# Reading a nanobody interface on an IrrE N-terminal-like domain

The target was an IrrE N-terminal-like domain-containing protein from Pseudomonadota. Its binding site combined one face of a helix with two nearby loops.

Target sequence: MTVKRIEMALHVQQLCAENGIMVTYQSLNDRVPRYYAQPASKLICIRPTKNTGYYVSALHELGHILGNRQSPTFSTLTRELHAWIWAKKNALVWTDTAERIMRSAMDSYGWQQRQKDIWERVTS

Starting nanobody: QVQLVESGGGLVQPGGSLRLSCAASGSVSSINAMGWYRQAPGEQRESVASMLRTGVSVYADSVKGRFTISRDNAKNTVALQMNSLKPEDTAVYYCHALRFLRGGVEKYWGQGTQVTVSS

Folding the sequences together gives this model.
């Protein structure tokens, strides 16, 4: 199924609206991307949903609010894994580009075989 | 399922205005977005404007400032006010509806209405 850029943008907006999540947008002119989530405030900062990469990154931030229940004992790695699992399960489409973005992010957090095995099993 | 019926197309001179309307029927309670696509001869169908039930709207760059989308959630209708029409706006305009699913999307199309902008 082909999913258009406009449909991805509408989907992000729909998820925010139905869950009471506030959205702020980082300027596309910024040299350093600043994606983040503030689960307690129900707020995300993302870029406008102009392509698949920005879409997947937006879903990942939503995953920190909608998928990760914010246990104070969760490591950063665990929180990131949960957010990406949520993103894949809720994406309108999960492309090779989405997978590469996720794996690059998890590599930077030092995920190990245990987390990779969990990913493969729960997102099959 | 969902049926979409468009109306309001026609012939208009450059600079003129038209208003398209679309009514949805059937399983309409879970429609998330309604909007308009268009297709000119020999081209691919392209998005024009879409609006969520919440009122959030997105427009193609080529129509911003000239076209206005509006939606009546109680009647499950969407309208497109097209002002300052240009010959390049000539196309068949299709009403479009989306239902977002977990892990997917369902898309519905109307039969289309012709808009012709010509002297």
């Amino acid at each position: 199924m082909t999913v258009k850029r406009i449909e991805m943008a509408l989907h992000v907006q729909q998820l925010c609206a139905e869950n009471g999540i506030m959205v702020t947008y980082q300027s596309l002119n910024d040299r350093v991307p600043r994606y983040y989530a503030q689960p307690a405030s129900k707020l995300i900062c993302i870029r406008p949903t102009k392509n698949t990469g920005y879409y997947v990154s937006a879903l990942h931030e939503l995953g920190h609010i909608l998928g990760n229940r914010q246990s104070p004992t969760f490591s950063t790695l665990t929180r990131e894994l949960h957010a990406w699992i949520w993103a894949k399960k809720n994406a309108l489409v999960w492309t090779d580009t989405a997978e590469r973005i996720m794996r690059s992010a998890m590599d930077s957090y030092g995920w190990q075989q245990r987390q990779k095995d969990i990913w493969e099993r729960v997102t099959s | 399922q969902v049926q979409l019926v468009e109306s309001g197309g026609g012939l208009v001179q450059p600079g003129g205005s038209l208003r398209l309307s679309c009514a949805a029927s059937g399983s309409v309670s879970s429609i998330n977005a309604m909007g308009w696509y268009r297709q000119a001869p020999g081209e691919q169908r392209e998005s024009v404007a879409s609006m969520l039930r919440t009122g959030v709207s997105v427009y193609a760059d080529s129509v911003k400032g000239r076209f206005t989308i509006s939606r009546d959630n109680a009647k499950n209708t969407v309208a497109l006010q097209m002002n300052s029409l240009k010959p390049e706006d000539t196309a068949v305009y299709y009403c479009h509806a989306l239902r977002f699913l977990r892990g997917g999307v369902e898309k519905y199309w109307g039969q289309g209405t012709q808009v012709t902008v010509s002297s």

Residues are numbered sequentially along each chain, without an antibody numbering scheme. All structures and effects on binding described here were predicted by computer, not measured.

The target's helix presented Ile6, Glu7, Leu10, His11, Gln13 and Gln14, flanked by loops containing Thr2 and Leu92. The nanobody's CDR2 met the helix through Leu52, Val56 and Val58, its CDR3 contributed Leu98, Phe100 and Lys107, and its framework added Tyr37 and Ser47. Each candidate carried swaps in the nanobody and was compared with the parent sequence, the best design up to that point.

## 1. L52M + F100Y

L52M + F100Y scored far below the parent sequence. In the parent, Leu52 lay against the target's Leu10, Gln13 and Gln14, while Phe100 nestled among Leu10, His11, Gln14 and Leu92. The candidate could not be placed reliably on the target. Tyrosine's hydroxyl or methionine's longer chain may have disturbed the fit.

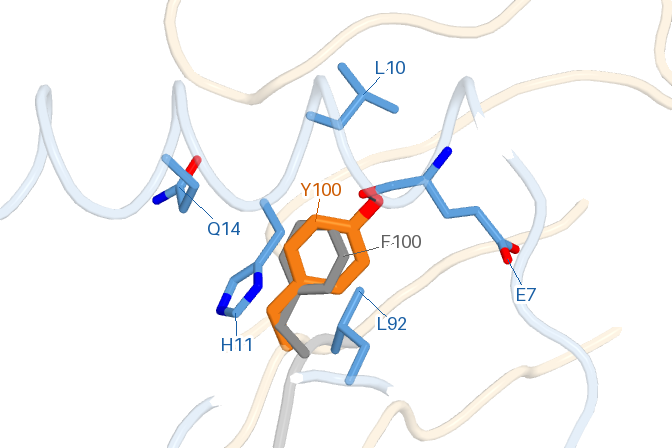
F100Y is shown near Glu7, Leu10, His11, Gln14 and Leu92, with the old side chain gray, the new one orange and target residues blue. Dashes in these pictures mark polar contacts in a single prediction; the text goes by what most predictions agree on, which may be fewer bonds.

## 2. F100P + G103P

With F100P + G103P, the score fell far below the parent's, and no dependable binding arrangement emerged. The swaps removed the Phe100 ring and replaced Gly103, which had skimmed the target's Lys89 to Leu92. Proline restricts the backbone, so CDR3 may have lost its shape as well as its aromatic contact.

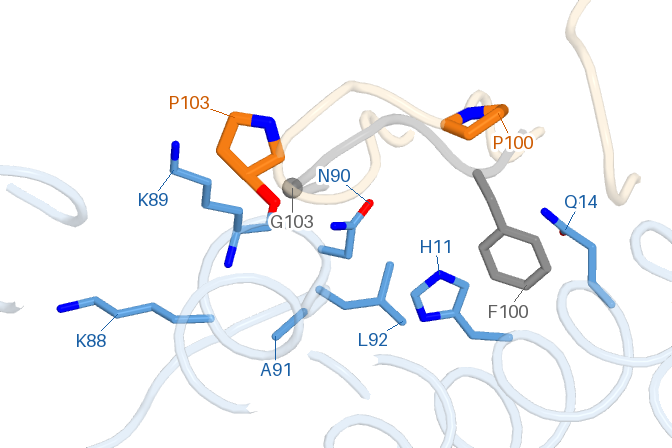
F100P + G103P is shown with the target's His11, Gln14 and Lys88 to Leu92.

## 3. T54V + K107R

T54V + K107R scored above the parent sequence and replaced it. In CDR2, Thr54 had only grazed the target's Ala17, whereas valine, with a methyl in place of the hydroxyl, settled against it. Arg107 kept lysine's salt bridge to Glu7 and hydrogen bond to the Thr2 backbone.

Elsewhere, the binder's Val105 gained contact with Leu92, while Tyr37 lost its hydrogen bond to Glu7, and Ser47 and Val58 eased away from Ile6. Neither swap could be credited alone.

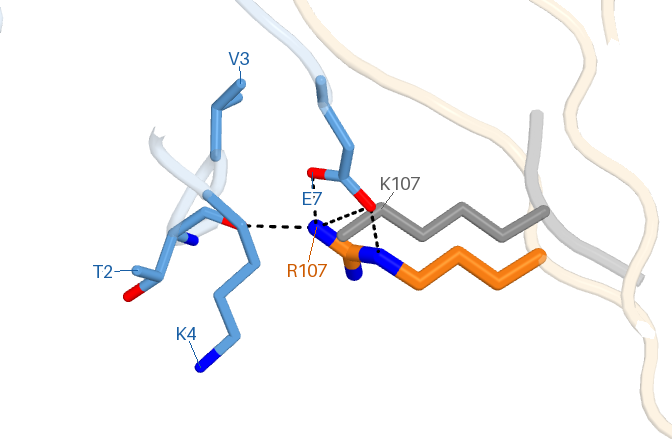
K107R is shown beside the target's Thr2, Val3, Lys4 and Glu7.

## 4. V54S + R107Q

The candidate V54S + R107Q landed far below its new parent. Val54 had covered the target's Ala17, and Arg107 had held Thr2 and Glu7, but the candidate's position was too uncertain to assign contacts. Neutral glutamine cannot form a salt bridge, a plausible cause, although the smaller serine may also have contributed.

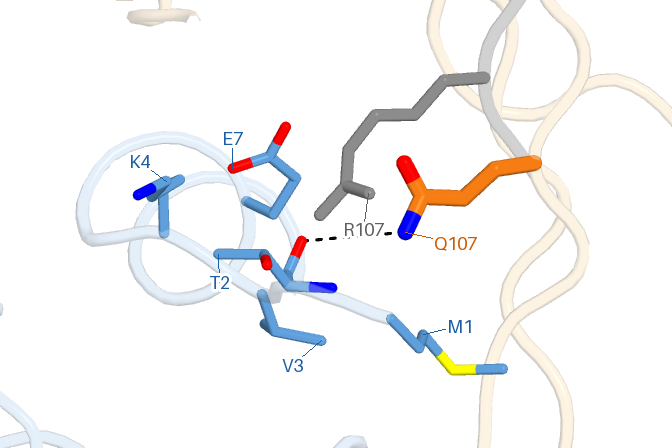
R107Q is shown with the target's Met1 to Lys4 and Glu7.

## 5. A33G + F100L

A33G + F100L also scored far below the parent and gave no trustworthy complex. Ala33 in CDR1 had made only slight contact with the target's Leu10. Leucine at 100 remained hydrophobic but lacked the flat ring that had reached both helix and loop. That loss, or extra flexibility from glycine, could explain the result.

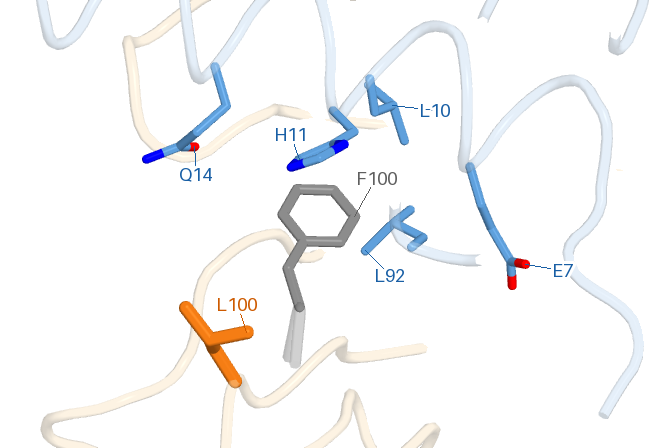
F100L, laid onto the parent's pose, is shown with the target's Glu7, Leu10, His11, Gln14 and Leu92.

## 6. L52S + G103A

For L52S + G103A, the score was below the parent's. Ser52 merely brushed the target's Leu10, giving up leucine's packing there and on Gln13 and Gln14. Ala103 stayed peripheral, near Leu92. The binder's Val58 regained Ile6, but Ser50 lost Leu10. Reduced cover over the helix seemed the likeliest cost.

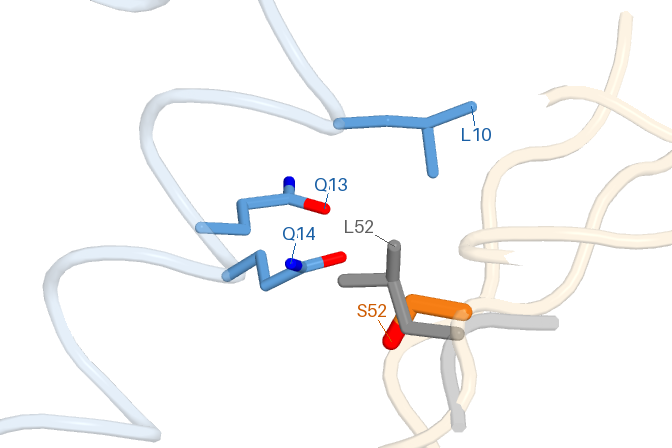
L52S is shown against the target's Leu10, Gln13 and Gln14.

## 7. L52Q + V58Q

L52Q + V58Q came in far below the parent sequence. Both glutamines hydrogen-bonded to the target's Gln13, and Gln52 still touched Gln14, but neither kept its predecessor's contact with Leu10. The binder's Ser50 also left Leu10 and Val56 left Gln13, while Val105 gained Val3 and Glu7. Hydrogen bonds at an exposed site compete with water, and these apparently could not repay the lost hydrophobic packing.

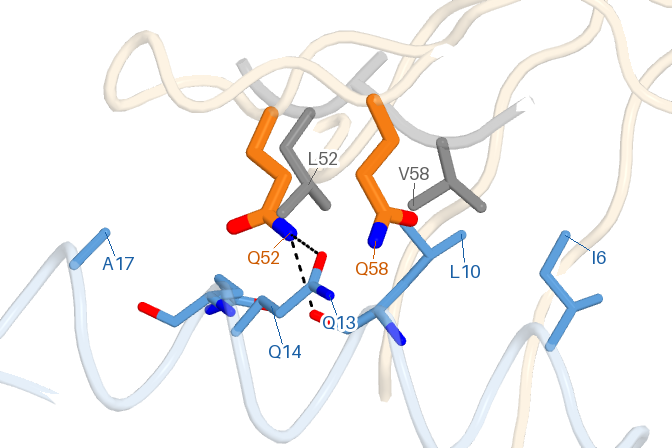
L52Q + V58Q is shown with the target's Ile6, Leu10, Gln13, Gln14 and Ala17.

## 8. N32Y + L98H

The pair N32Y + L98H scored far below the parent, with no reliable placement on the target. Asn32 in CDR1 had lightly touched the target's Gln14, and Leu98 had rested against Glu7. A bulky tyrosine or a more polar histidine might have upset the fit, but no contacts were available to decide.

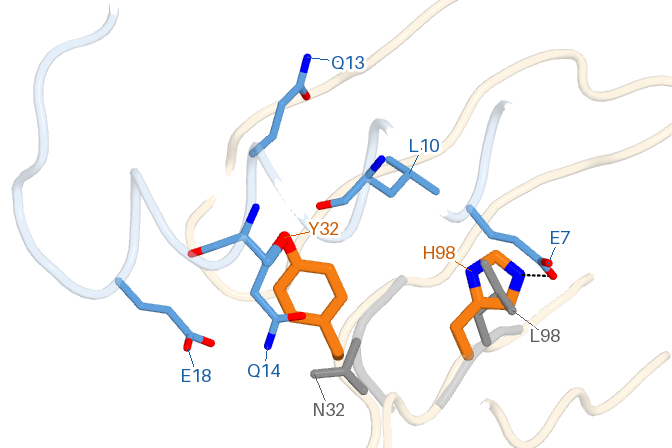
N32Y + L98H is shown near the target's Glu7, Leu10, Gln13, Gln14 and Glu18.

## 9. V56I + L98F

V56I + L98F scored below the parent. Ile56 met the target's Gln13 as valine had, and Phe98 added Leu10 to leucine's contact with Glu7. The binder's Val58 gained Ile6, while Ser50 lost Leu10. These contacts did not clearly explain the drop, a reminder that larger side chains need not fit better.

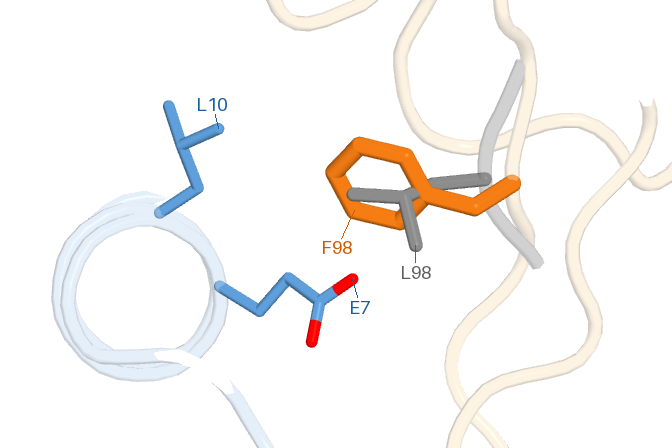
L98F is shown beside the target's Glu7 and Leu10.

## 10. V56T + V105H

Combining V56T + V105H put the score far below the parent's. Thr56 preserved the contact with the target's Gln13, and His105 kept Leu92 while also reaching Met1. The binder's Ser47 and Val58 both gained Ile6. Partly burying a polar ring may have been costly, but the contacts themselves offered no explanation.

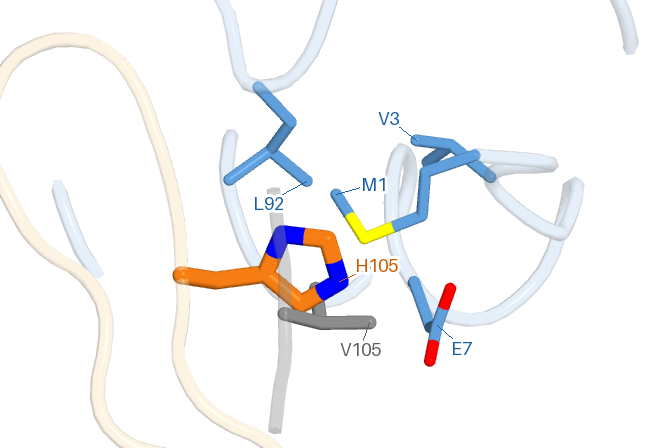
V105H is shown with the target's Met1, Val3, Glu7 and Leu92.

## 11. L52V + V105T

L52V + V105T ended below the parent sequence. The shorter Val52 retained the target's Leu10 and Gln14 but no longer reached Gln13. Thr105 traded valine's packing on Leu92 for contact and a hydrogen bond with Glu7. The new polar interaction apparently did not offset the thinner packing.

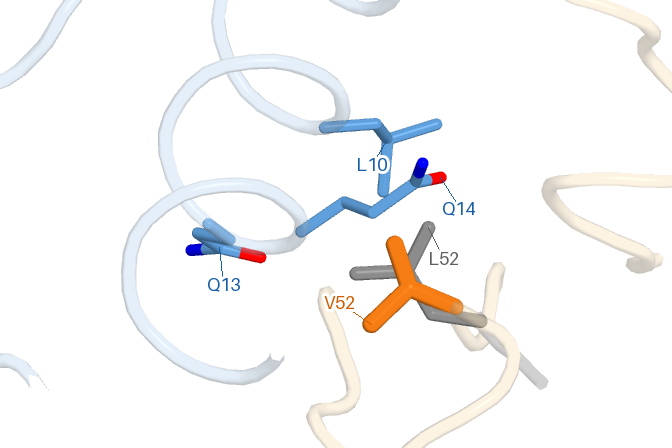
L52V is shown against the target's Leu10, Gln13 and Gln14.

## 12. V58E + R107D

The score for V58E + R107D dropped far below the parent's. Asp107 lost arginine's bonds to the target's Thr2 and Glu7 and placed a negative charge near that glutamate. Glu58 leaned on Ile6, which valine had only grazed, and the binder's Val105 gained Glu7. Turning attraction into repulsion was the most plausible cause, though a charge beside hydrophobic Ile6 may have added to it.

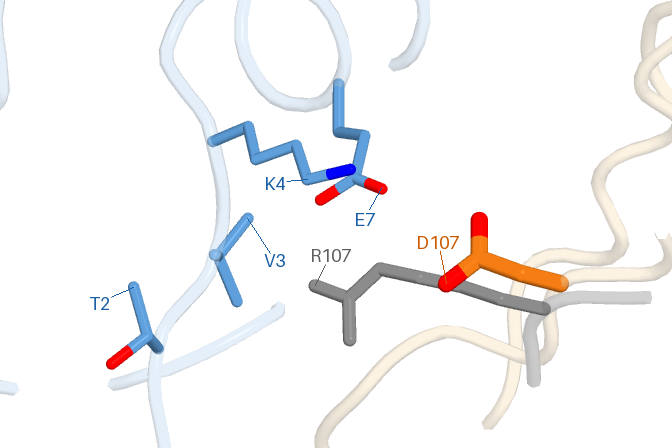
R107D is shown beside the target's Thr2, Val3, Lys4 and Glu7.

## 13. S57A + V58L

S57A + V58L scored above the parent and became the new parent sequence. Position 57 had no persistent target contact with either side chain. Val58 had only skimmed the helix, whereas Leu58 packed against the target's Ile6, Ala9 and Leu10, and the binder's Ser47 returned to Ile6. Leucine's longer reach over this nonpolar patch probably helped, although it was not tested alone.

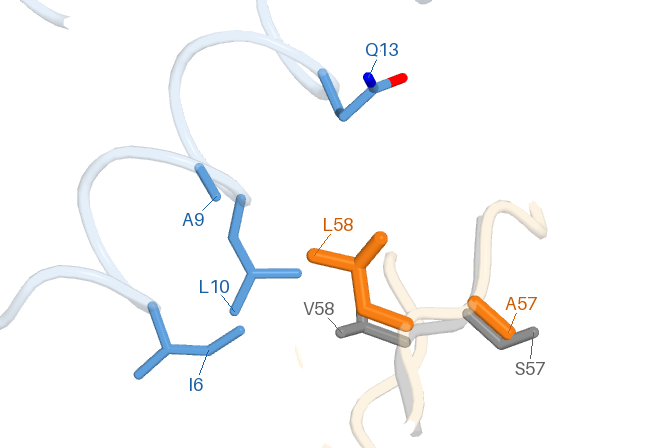
S57A + V58L is shown with the target's Ile6, Ala9, Leu10 and Gln13.

## 14. F100S + R107I

F100S + R107I fell far below the parent sequence, and no credible complex was predicted. Serine could not reproduce the ring's packing between the target's helix and Leu92. Isoleucine offered neither a charge for Glu7 nor a side-chain hydrogen bond for Thr2. Either loss might have been enough.

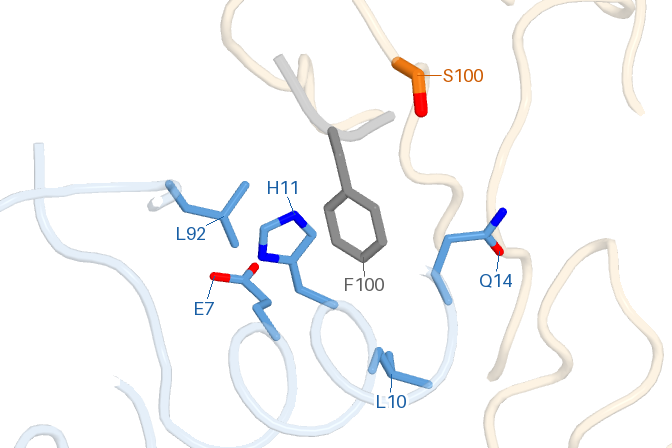
F100S, laid onto the parent's pose, is shown with the target's Glu7, Leu10, His11, Gln14 and Leu92.

## 15. V56S + G103Y

With V56S + G103Y, the score rose above the parent's, and both swaps were carried forward. Gly103 had hovered by the target's Ala91 and Leu92, while tyrosine extended a ring onto Val93. Ser56 loosened valine's contact with Gln13, but the binder's Leu58 now packed there. The gain plausibly came from added loop contact while the helix stayed covered.

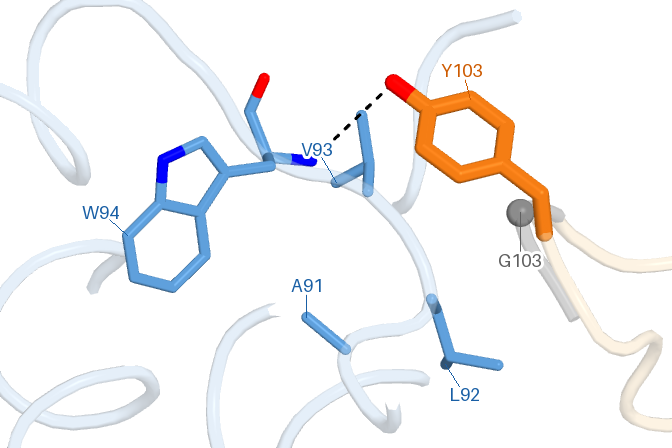
G103Y is shown beside the target's Ala91, Leu92, Val93 and Trp94.

## 16. S56G + F100W

S56G + F100W scored far below the new parent. Trp100 kept all of phenylalanine's target partners and added a hydrogen bond to Gln14, which the binder's Val54 also reached. Gly56 lost serine's faint contact with Gln13. So large a drop was not evident from these contacts; strain from the bigger ring or a looser CDR2 were possibilities.

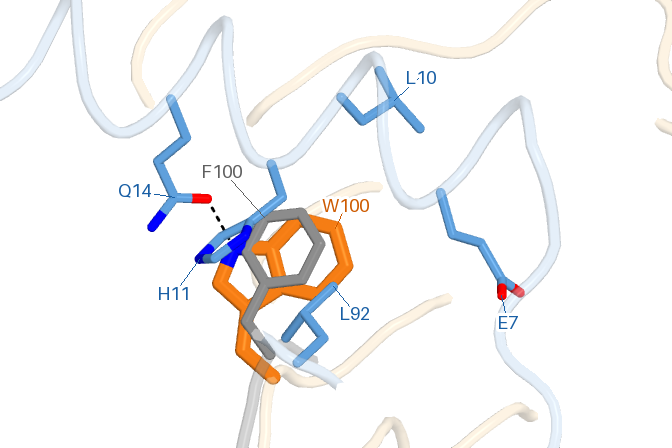
F100W is shown with the target's Glu7, Leu10, His11, Gln14 and Leu92.

## 17. V54N + Y103R

V54N + Y103R scored about level with the parent sequence, which was retained. Asn54 weakened the contact with the target's Ala17, and Arg103 exchanged packing on Val93 for hydrogen bonds to the backbone of Lys88 and Ala91. The binder's Asn32 gained packing and a hydrogen bond with Gln14, while Val105 lost Leu92. Polar gains and nonpolar losses appeared to balance.

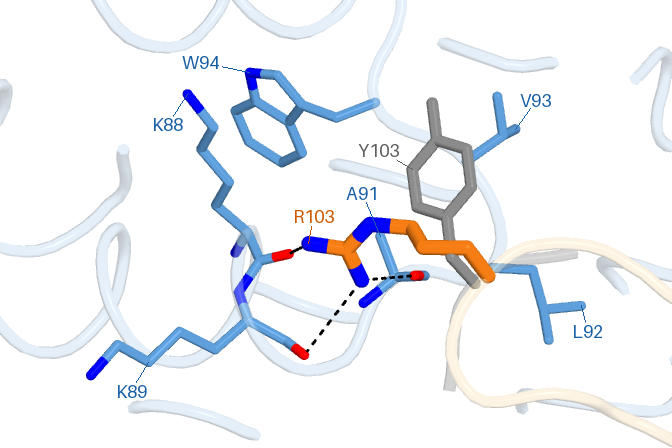
Y103R is shown with the target's Lys88, Lys89 and Ala91 to Trp94.

## 18. A33I + G104K

A33I + G104K scored far below the parent and could not be positioned with confidence. Ala33 had sat close to the target's Leu10, and Gly104 had formed a backbone-to-backbone hydrogen bond with Leu92. Isoleucine may have crowded the interface, or lysine may have disfavored a loop shape accessible to glycine.

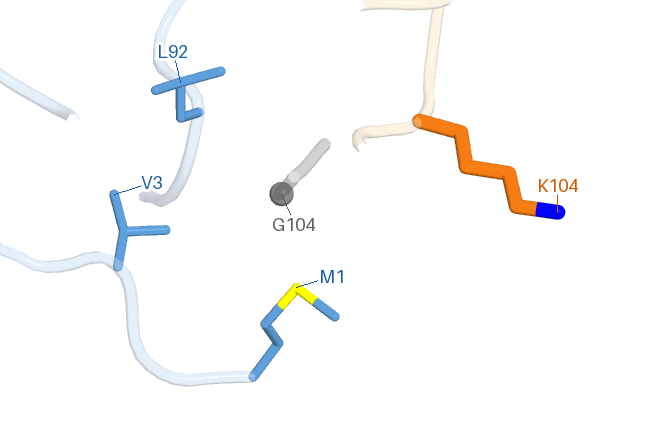
G104K, laid onto the parent's pose, is shown near the target's Met1, Val3 and Leu92.

## The resulting design and the target's preferences

The best design was candidate 15, carrying T54V + V56S + S57A + V58L + G103Y + K107R. It scored far above the starting nanobody, with a confidently predicted interface.

Best sequence: QVQLVESGGGLVQPGGSLRLSCAASGSVSSINAMGWYRQAPGEQRESVASMLRVGSALYADSVKGRFTISRDNAKNTVALQMNSLKPEDTAVYYCHALRFLRYGVERYWGQGTQVTVSS

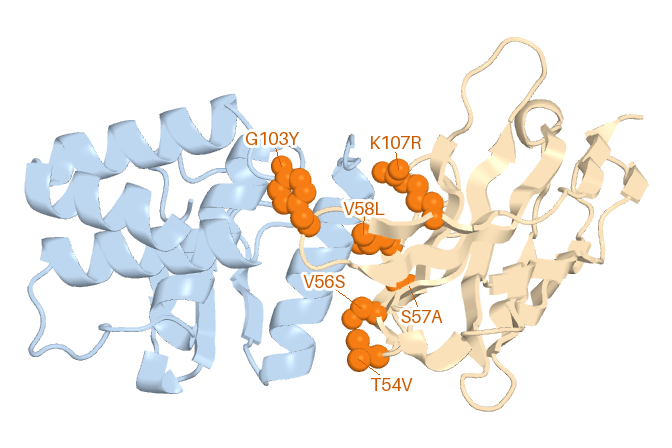
The whole complex is shown with the target pale blue, the binder pale orange and side chains that differ from the start as orange spheres.

Because swaps came in pairs, preferences at single positions remained inferences. The predictions favored hydrophobic cover over the target's helix around Leu10, supplied by the binder's Leu52, Leu58 and Phe100, with Leu98 against Glu7. Every candidate that replaced Leu52, Leu98 or Phe100 scored below its parent. A positive side chain at 107 suited the target's Glu7 and the Thr2 backbone.

Along the target's Leu92 loop, the predictions favored Gly104 for backbone pairing and Val105 for packing. The edges were more permissive: Val54 with Tyr103 scored about the same as Asn54 with Arg103, and a small serine was acceptable at 56.

The predictions argued against polar replacements at 52 and 58, a neutral or negative residue at 107, prolines in CDR3 and departures from Ala33. Added hydrogen bonds were generally a poor trade for close packing at the center of this site.